Target, 2,4-dihydroxyhept-2-ene-1,7-dioic acid aldolase from Roseobacteraceae: MQDPIHDAGTFESANARQYMKQLCKHFAHKVETRLTDDTGEIDFPFGKAHLEATDARLDVRLAAPDEDGLLKARQVIDNHLCRFAFREEVKTVTWQSAA

Starting minibinder: EDEIYRRLIRAFLARDAAGLDRLLRRYAGQDRAVRRAYELAEAYRRILRPRRYERILFDIVDDLLAGYFIAN

Backbone model:
Amino acid sequence: MQDPIHDAGTFESANARQYMKQLCKHFAHKVETRLTDDTGEIDFPFGKAHLEATDARLDVRLAAPDEDGLLKARQVIDNHLCRFAFREEVKTVTWQSAA
Amino acid sequence: EDEIYRRLIRAFLARDAAGLDRLLRRYAGQDRAVRRAYELAEAYRRILRPRRYERILFDIVDDLLAGYFIAN
Repeated sequence: MQDPIHDAGTFESANARQYMKQLCKHFAHKVETRLTDDTGEIDFPFGKAHLEATDARLDVRLAAPDEDGLLKARQVIDNHLCRFAFREEVKTVTWQSAA
Repeated sequence: EDEIYRRLIRAFLARDAAGLDRLLRRYAGQDRAVRRAYELAEAYRRILRPRRYERILFDIVDDLLAGYFIAN
């Protein structure tokens, strides 16, 4: 088994805890998830997402077997946060891997 | 809530190649993305040895599931 590769990013919002809960609950009937007040985990088929929320920020860490898996996971997270945060400006996670 | 994709997810996570083949064939007429995945898988199945086909099959279903999760 190859070691996973990683990406990380941040999404600044006063509603970060709410969005983390929405993400985890949204996917819970499809894949395994784990949720606390401050953390969440989502086990997508193509990669894993680990979430940490504060009163101001949602930190996202991804692990996947290859770059394609990271791309897929980034797109899932970005699309859903954009929809959940519809009252805020259109924005996505600021990923460390972005050029 | 799409039962087709729940079954595909379950088979994919269980690494059930025969199940994935069966599910793609069964549901190709009911879902456009599944039909595309089925057609691509069949093209490879005719030219690849079984173990190499299985690796490609999992890649095809991985892409199918990613599209599902991105949209839903």

All structures and effects on binding described here were computed, and none was measured.

## Variant 1: F69->W

In the starting design, which served as the first reference, F69 of helix 4 lay against target F27, K30, V31, F44, P45 and F46. Tryptophan greatly reduced predicted binding and was not kept. The binder could not be placed reliably, so the cause was uncertain, although the larger ring may have crowded the site.

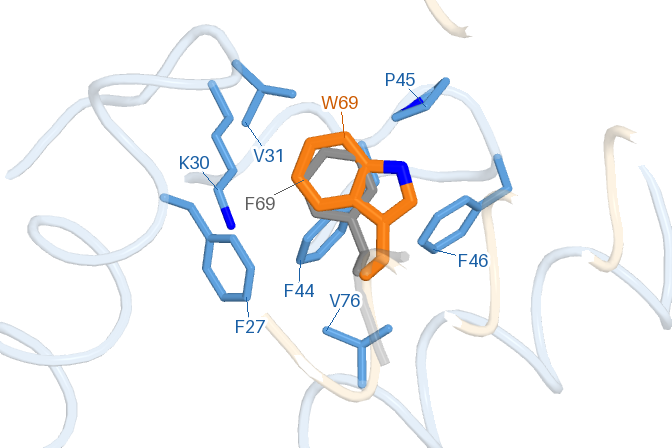
F69->W near target F27, F44 and F46, with the old side chain in gray, the new one in orange and target residues in blue. Here and below, any dashes link polar atoms that lie close in one sampled model; a bond that most other predictions lack is treated as absent in the text.

## Variant 2: F69->L + I70->G

Binder F69 was mutated together with I70, which touched target Q75 and V76 and made a backbone hydrogen bond to target N79. Predicted binding was sharply reduced, and the reference stayed. No dependable complex emerged. Glycine removes a packing side chain and tends to destabilize helices, but this variant could not separate the two mutations.

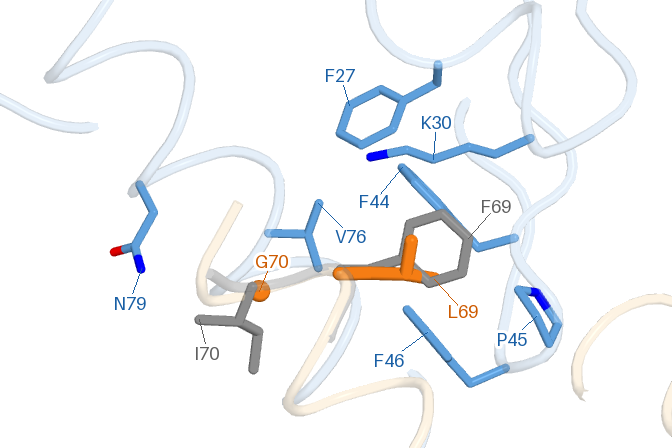
F69->L + I70->G laid onto the earlier pose, with target F27, F46, V76 and N79.

## Variant 3: I9->M + A66->L

Binder I9 in helix 1 only grazed target K30 and V31, whereas A66 in helix 4 rested against target F46 and K72. The pair greatly reduced predicted binding and was dropped. The binding geometry became uncertain. Leucine may have needed more room than alanine left, though methionine could also have contributed.

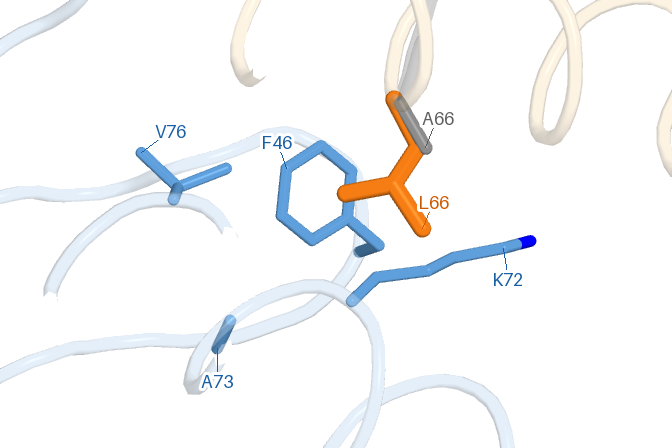
A66->L overlaid on the earlier pose, beside target F46, K72, A73 and V76.

## Variant 4: Y68->G

Binder Y68 in helix 4 leaned against target K30. With glycine there, predicted binding was greatly reduced, leaving the reference in place. No trustworthy arrangement of the chains was obtained. Both the loss of a ring against the lysine and a more flexible helix end were plausible causes.

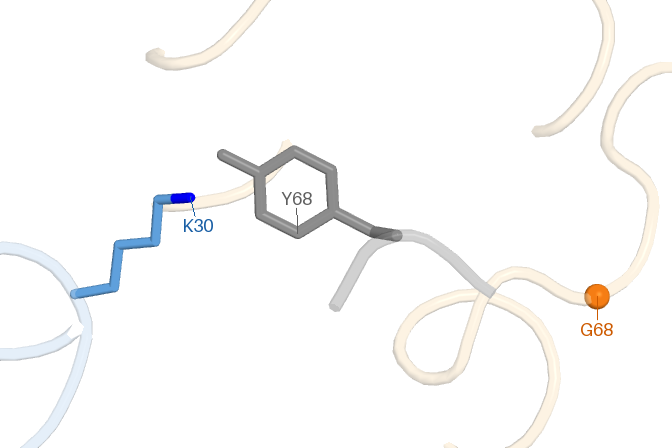
Y68->G superimposed on the earlier pose, next to target K30.

## Variant 5: I70->V + A71->I

At the end of binder helix 4, I70 contacted target Q75, V76 and N79, and A71 made a backbone hydrogen bond to target R83. Predicted binding was essentially unchanged, and neither mutation was adopted. V70 retained the old contacts, adding packing with target N79 and a backbone bond to R83. I71 kept its bond, and binder F69 reached target V76. The tolerance may reflect backbone bonds that different side chains can support.

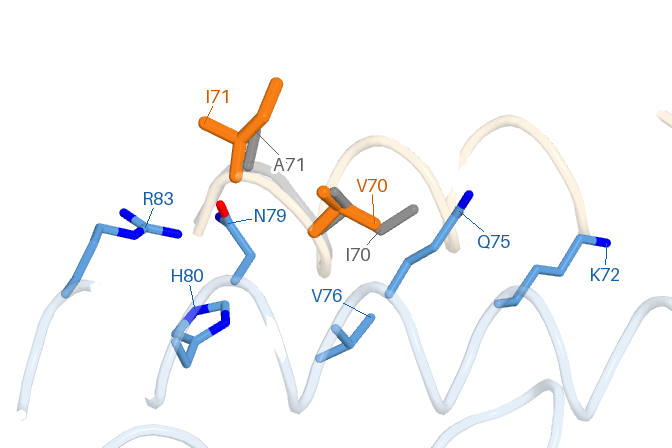
I70->V + A71->I with target Q75, V76, N79 and R83.

## Variant 6: F69->V

Valine replaced the binder ring that spanned target F27, K30, V31 and F44 through F46. A large reduction in predicted binding ruled it out. V69 touched target F27, F44, F46 and V76 but lost K30, V31 and P45. New contacts from binder R6 to the target H29 backbone and from I9 to target P45 did not compensate. Valine was probably too short for the site, and its beta-branching suits helices poorly.

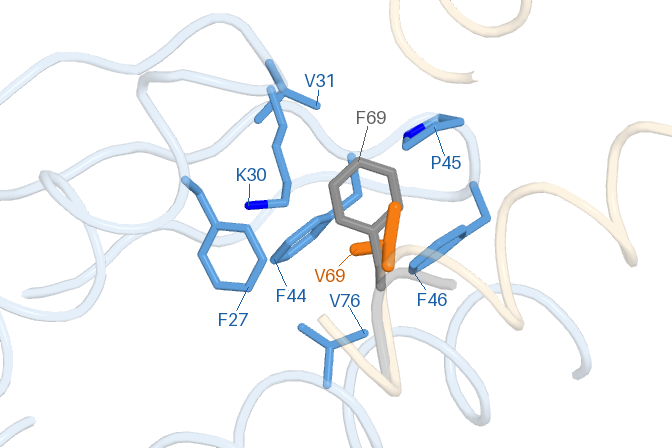
F69->V among target F27, K30, V31, F44, P45, F46 and V76.

## Variant 7: D59->R

Binder D59 in helix 4 had no persistent contact with the target. Arginine greatly improved predicted binding, and this variant became the reference. R59 formed salt bridges with target D66 and D68, despite lying near the positive target K72. Binder F69 also gained contact with target V76, while D62 came near the like-charged target D68. Replacing a negative charge with a long, positive side chain beside an acidic patch likely explained the gain.

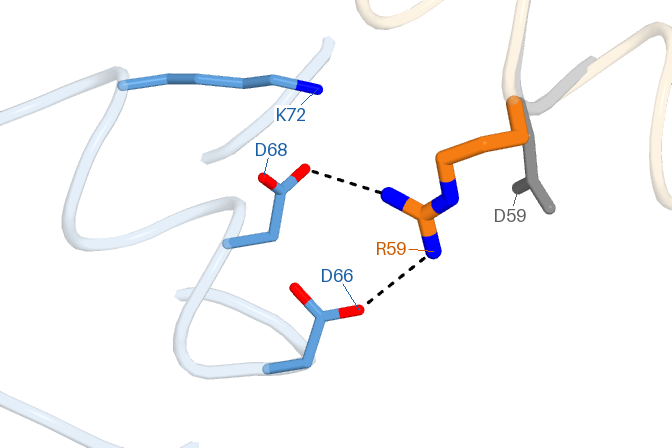
D59->R with target D66, D68 and K72.

## Variant 8: L13->F + D62->E

Binder L13 in helix 1 touched target P45, and D62 in helix 4 formed a salt bridge with target K72 near D68. Predicted binding was improved, and both mutations entered the reference. F13 covered target V31, F44 and P45, while E62 kept the bridge and reached target F46. Binder I9 settled against target K30, and F69 lost target V76. Each larger side chain plausibly buried more surface, but neither could be credited alone.

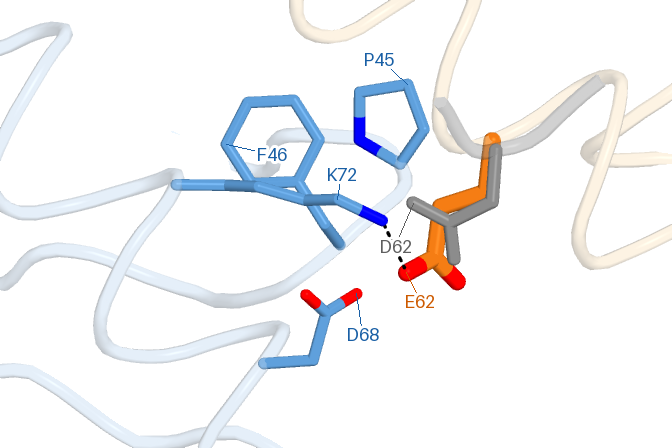
D62->E beside target P45, F46, D68 and K72.

## Variant 9: F13->R + D63->E

Binder F13 lay over target V31, F44 and P45, and D63 in helix 4 paired with target K72 near D68. These mutations reduced predicted binding and were set aside. R13 exchanged the ring's contacts for a hydrogen bond to the target D43 backbone, whereas E63 preserved the salt bridge. Lost hydrophobic packing seemed the likelier cause, although neither mutation was tested separately.

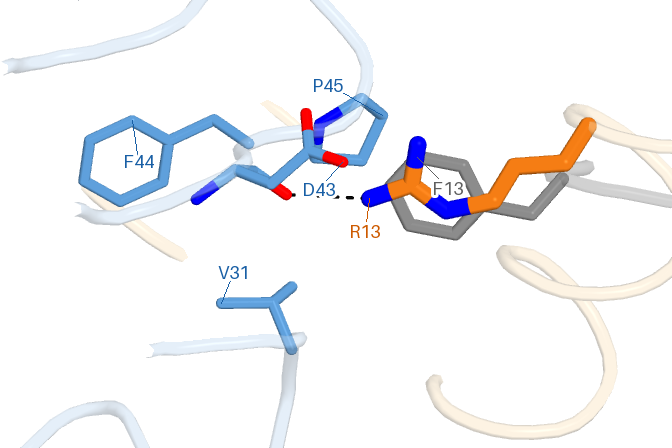
F13->R with target V31, D43, F44 and P45.

## Variant 10: A66->D

The methyl group of binder A66 sat against target F46 and K72. Predicted binding was greatly reduced by aspartate, so alanine stayed. The new residue touched the same neighbors without forming a salt bridge to the lysine. Binder I9 lost its packing with target K30, and Y68 lost a hydrogen bond to it. A larger, charged group was probably costly to bury beside an aromatic ring.

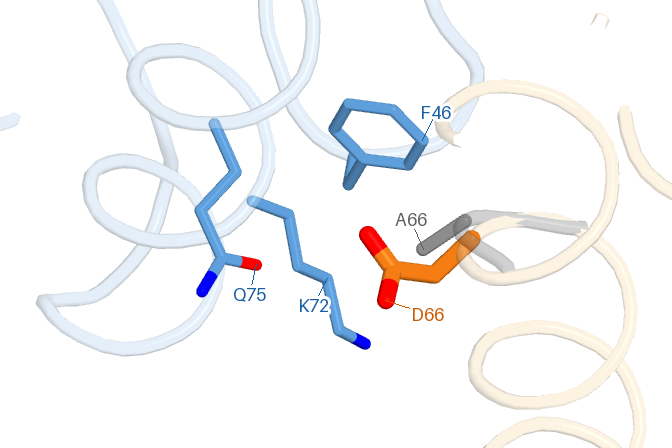
Binder A66->D next to target F46, K72 and Q75.

## Variant 11: I9->Y + D63->K

Binder I9 contacted target K30, and D63 formed a salt bridge with target K72. Together the mutations strongly reduced predicted binding, and neither was retained. Y9 met target V31 and P45 and hydrogen-bonded to the backbone of target E32 and D43. K63 scarcely reached target K72, and binder Y68 lost its hold on target K30. The charge reversal, the disturbance around K30, or both may have outweighed the new bonds.

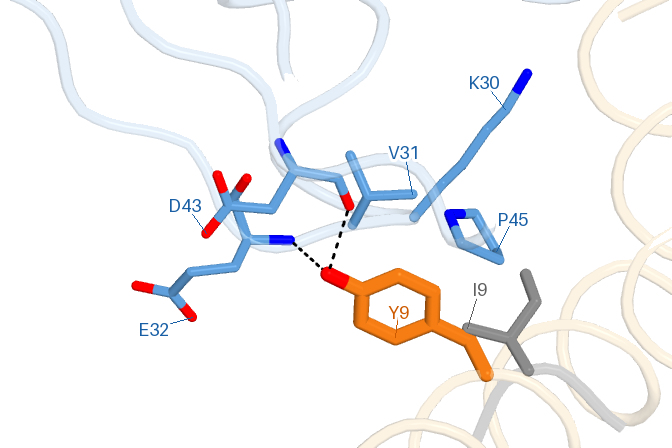
I9->Y with target K30, V31, E32, D43 and P45.

## Variant 12: F69->L

Binder F69 still contacted target F27, K30, V31, F44, P45 and F46. Leucine alone improved predicted binding and was carried into the reference. L69 kept target F27, K30, P45 and F46, while binder I9 picked up V31 and Y68 lost its hydrogen bond to K30. The contacts did not readily explain the gain, though leucine may have fitted with less strain. The result cast suspicion on I70->G in variant 2, with the caveat that the reference had since changed.

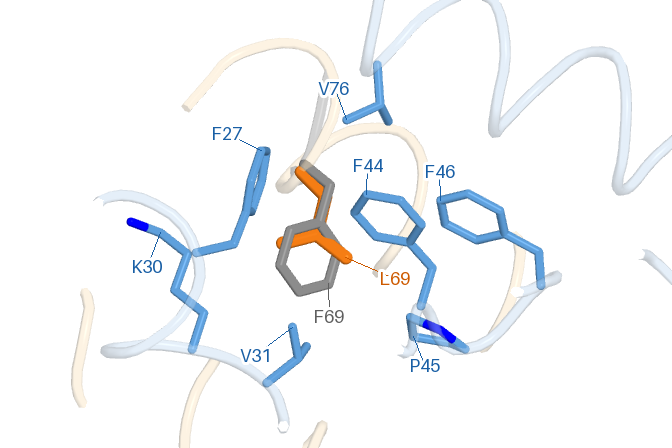
F69->L among target F27, K30, V31, F44, P45 and F46.

## Variant 13: I9->M + R59->K

Binder I9 now touched target K30 and V31, and R59 bridged to target D66 and D68. The pair left predicted binding about the same, so the reference stood. M9 contacted target V31 and P45, and K59 kept only the bridge to D68. A positive charge at binder position 59 may have mattered more than its exact partners, unless the mutations offset each other.

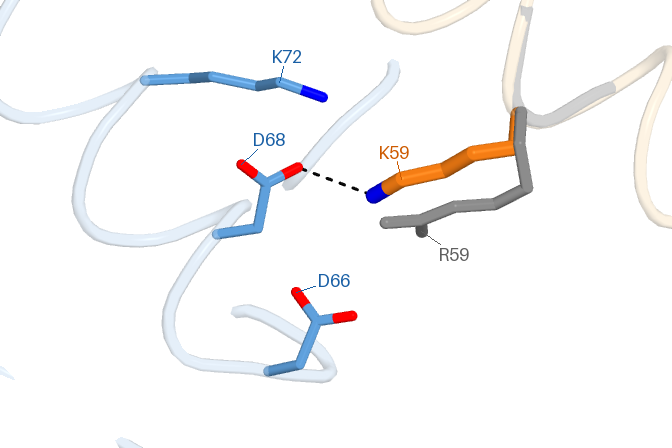
R59->K beside target D66, D68 and K72.

## Variant 14: E62->S

Binder E62 lay against target F46 and paired with K72, close to the acidic D68. Serine reduced predicted binding and was rejected. It made only glancing contact with target P45, F46 and K72. The short side chain probably left this part of the interface underfilled, providing neither packing nor a salt bridge.

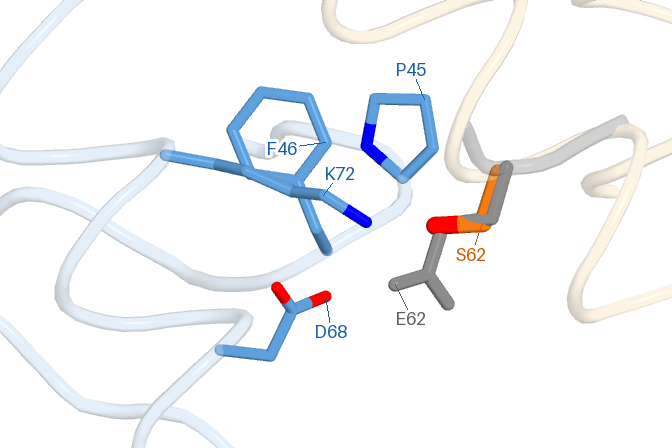
E62->S with target P45, F46, D68 and K72.

## Variant 15: A66->I

Isoleucine replaced binder A66, which contacted target F46 and K72. Predicted binding was greatly reduced, and the reference was retained. I66 had the same partners, but the backbone hydrogen bond of binder I70 moved from target N79 to R83, suggesting that the added bulk shifted the helix end. Since charged and hydrophobic replacements both fared poorly, size appeared to be the constraint.

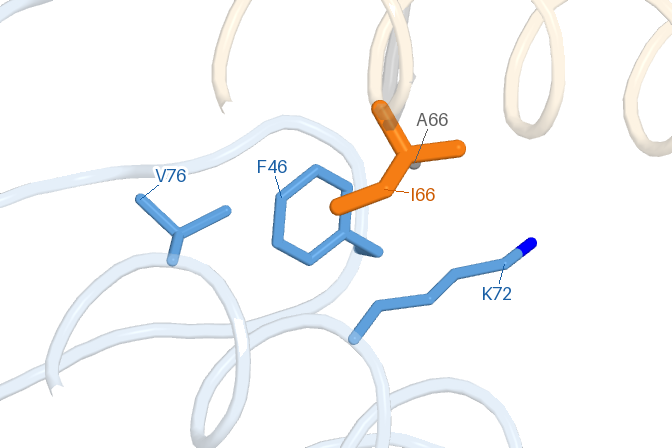
A66->I beside target F46, K72 and V76.

## Variant 16: A71->S

Binder A71 engaged target R83 through a backbone hydrogen bond. With serine, predicted binding was practically unchanged, and alanine was kept. S71 only brushed target N79 and R83. The bond therefore seemed to contribute little, consistent with the earlier tolerance of isoleucine at this position.

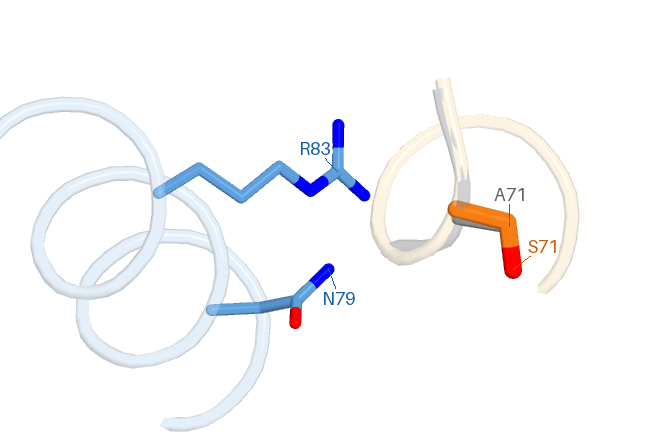
A71->S near target N79 and R83.

## Variant 17: E62->I

Isoleucine removed the charge of binder E62, which touched target F46 and bridged to K72 near D68. Predicted binding remained about the same, and the mutation was not adopted. I62 rested against target K72 with no salt bridge. Nonpolar contact and relief of repulsion from target D68 may have balanced the losses. Compared with serine, this suggested that enough bulk could stand in for charge.

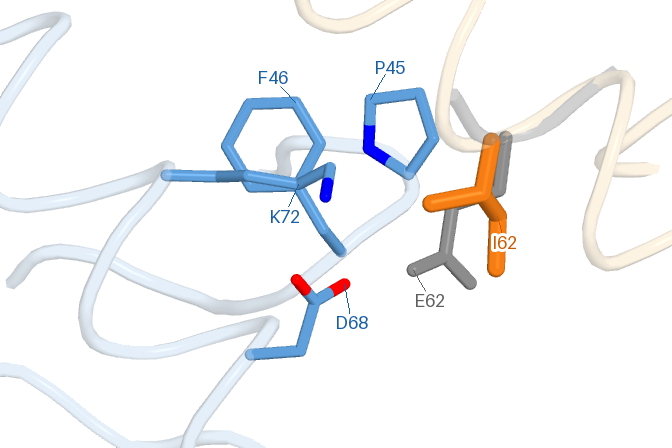
E62->I with target P45, F46, D68 and K72.

## Variant 18: F12->L

Binder F12 in helix 1 lay against target P45. The change to leucine reduced predicted binding, so phenylalanine remained. L12 still touched the proline, but binder E62 lost its contact with target F46 and its salt bridge to K72. Aromatic rings pack favorably with proline, and this one may also have helped position helix 4.

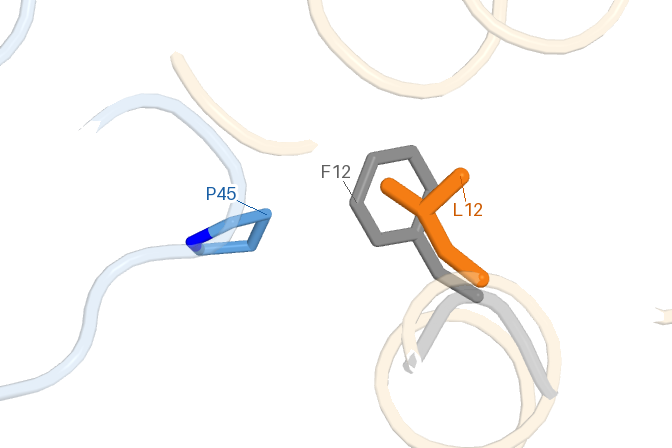
F12->L beside target P45.

## Variant 19: L69->W

Binder L69 contacted target F27, K30, P45 and F46. Tryptophan greatly reduced predicted binding and was discarded. W69 kept those partners and added target V31 and F44, while binder I9 lost V31 and binder F13 traded F44 for V31. The bulky ring probably competed with helix 1 for the same surface, so wider contact did not mean a better fit.

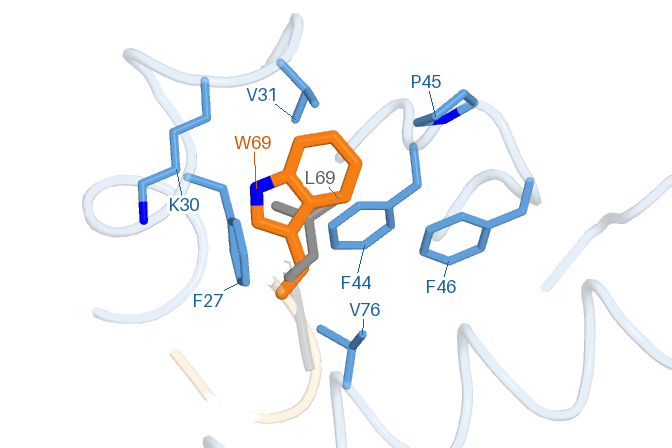
L69->W among target F27, K30, V31, F44, P45 and F46.

## Final design and target preferences

The best design was variant 12, which carried L13->F + D59->R + D62->E + F69->L. Its modelled interface was confident, and its predicted binding was greatly improved over the start.

Final sequence: EDEIYRRLIRAFFARDAAGLDRLLRRYAGQDRAVRRAYELAEAYRRILRPRRYERILFRIVEDLLAGYLIAN

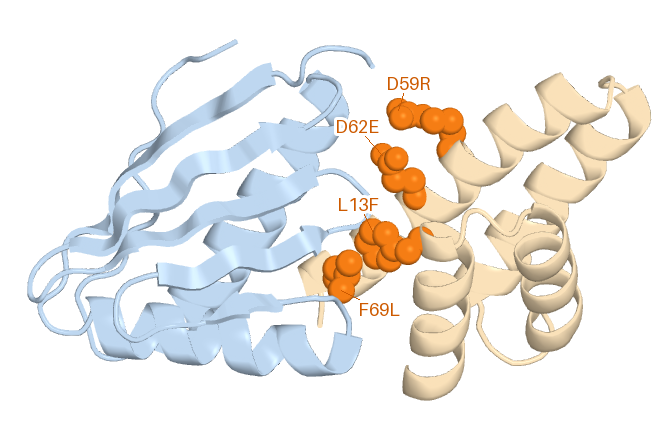
The whole final complex, with the target in pale blue, the binder in pale orange and side chains that differ from the start as orange spheres.

The predictions favored well-fitted hydrophobic side chains over the target surface formed by F27, V31, F44, P45 and F46. At binder position 69, leucine did best and phenylalanine was workable, while valine and tryptophan were strongly disfavored. Binder position 66 favored alanine over every larger residue tried. Around target P45, the preferred design placed binder L65, which was never varied, and aromatic rings at 12 and 13, although position 13 was only changed alongside other mutations.

At the charged edge, the predictions favored a positive residue at binder position 59, facing target D66 and D68. Binder position 62 accepted glutamate or isoleucine better than serine. An acid at 63 to pair with target K72 also appeared preferable, on the evidence of combined mutations only.

Near the binder's C terminus, the predictions favored keeping Y68 against target K30 and isoleucine or valine at 70 against target Q75 and V76, whereas position 71 was permissive. They argued against glycine in this stretch, added bulk at binder position 66, and giving up hydrophobic packing for an isolated hydrogen bond.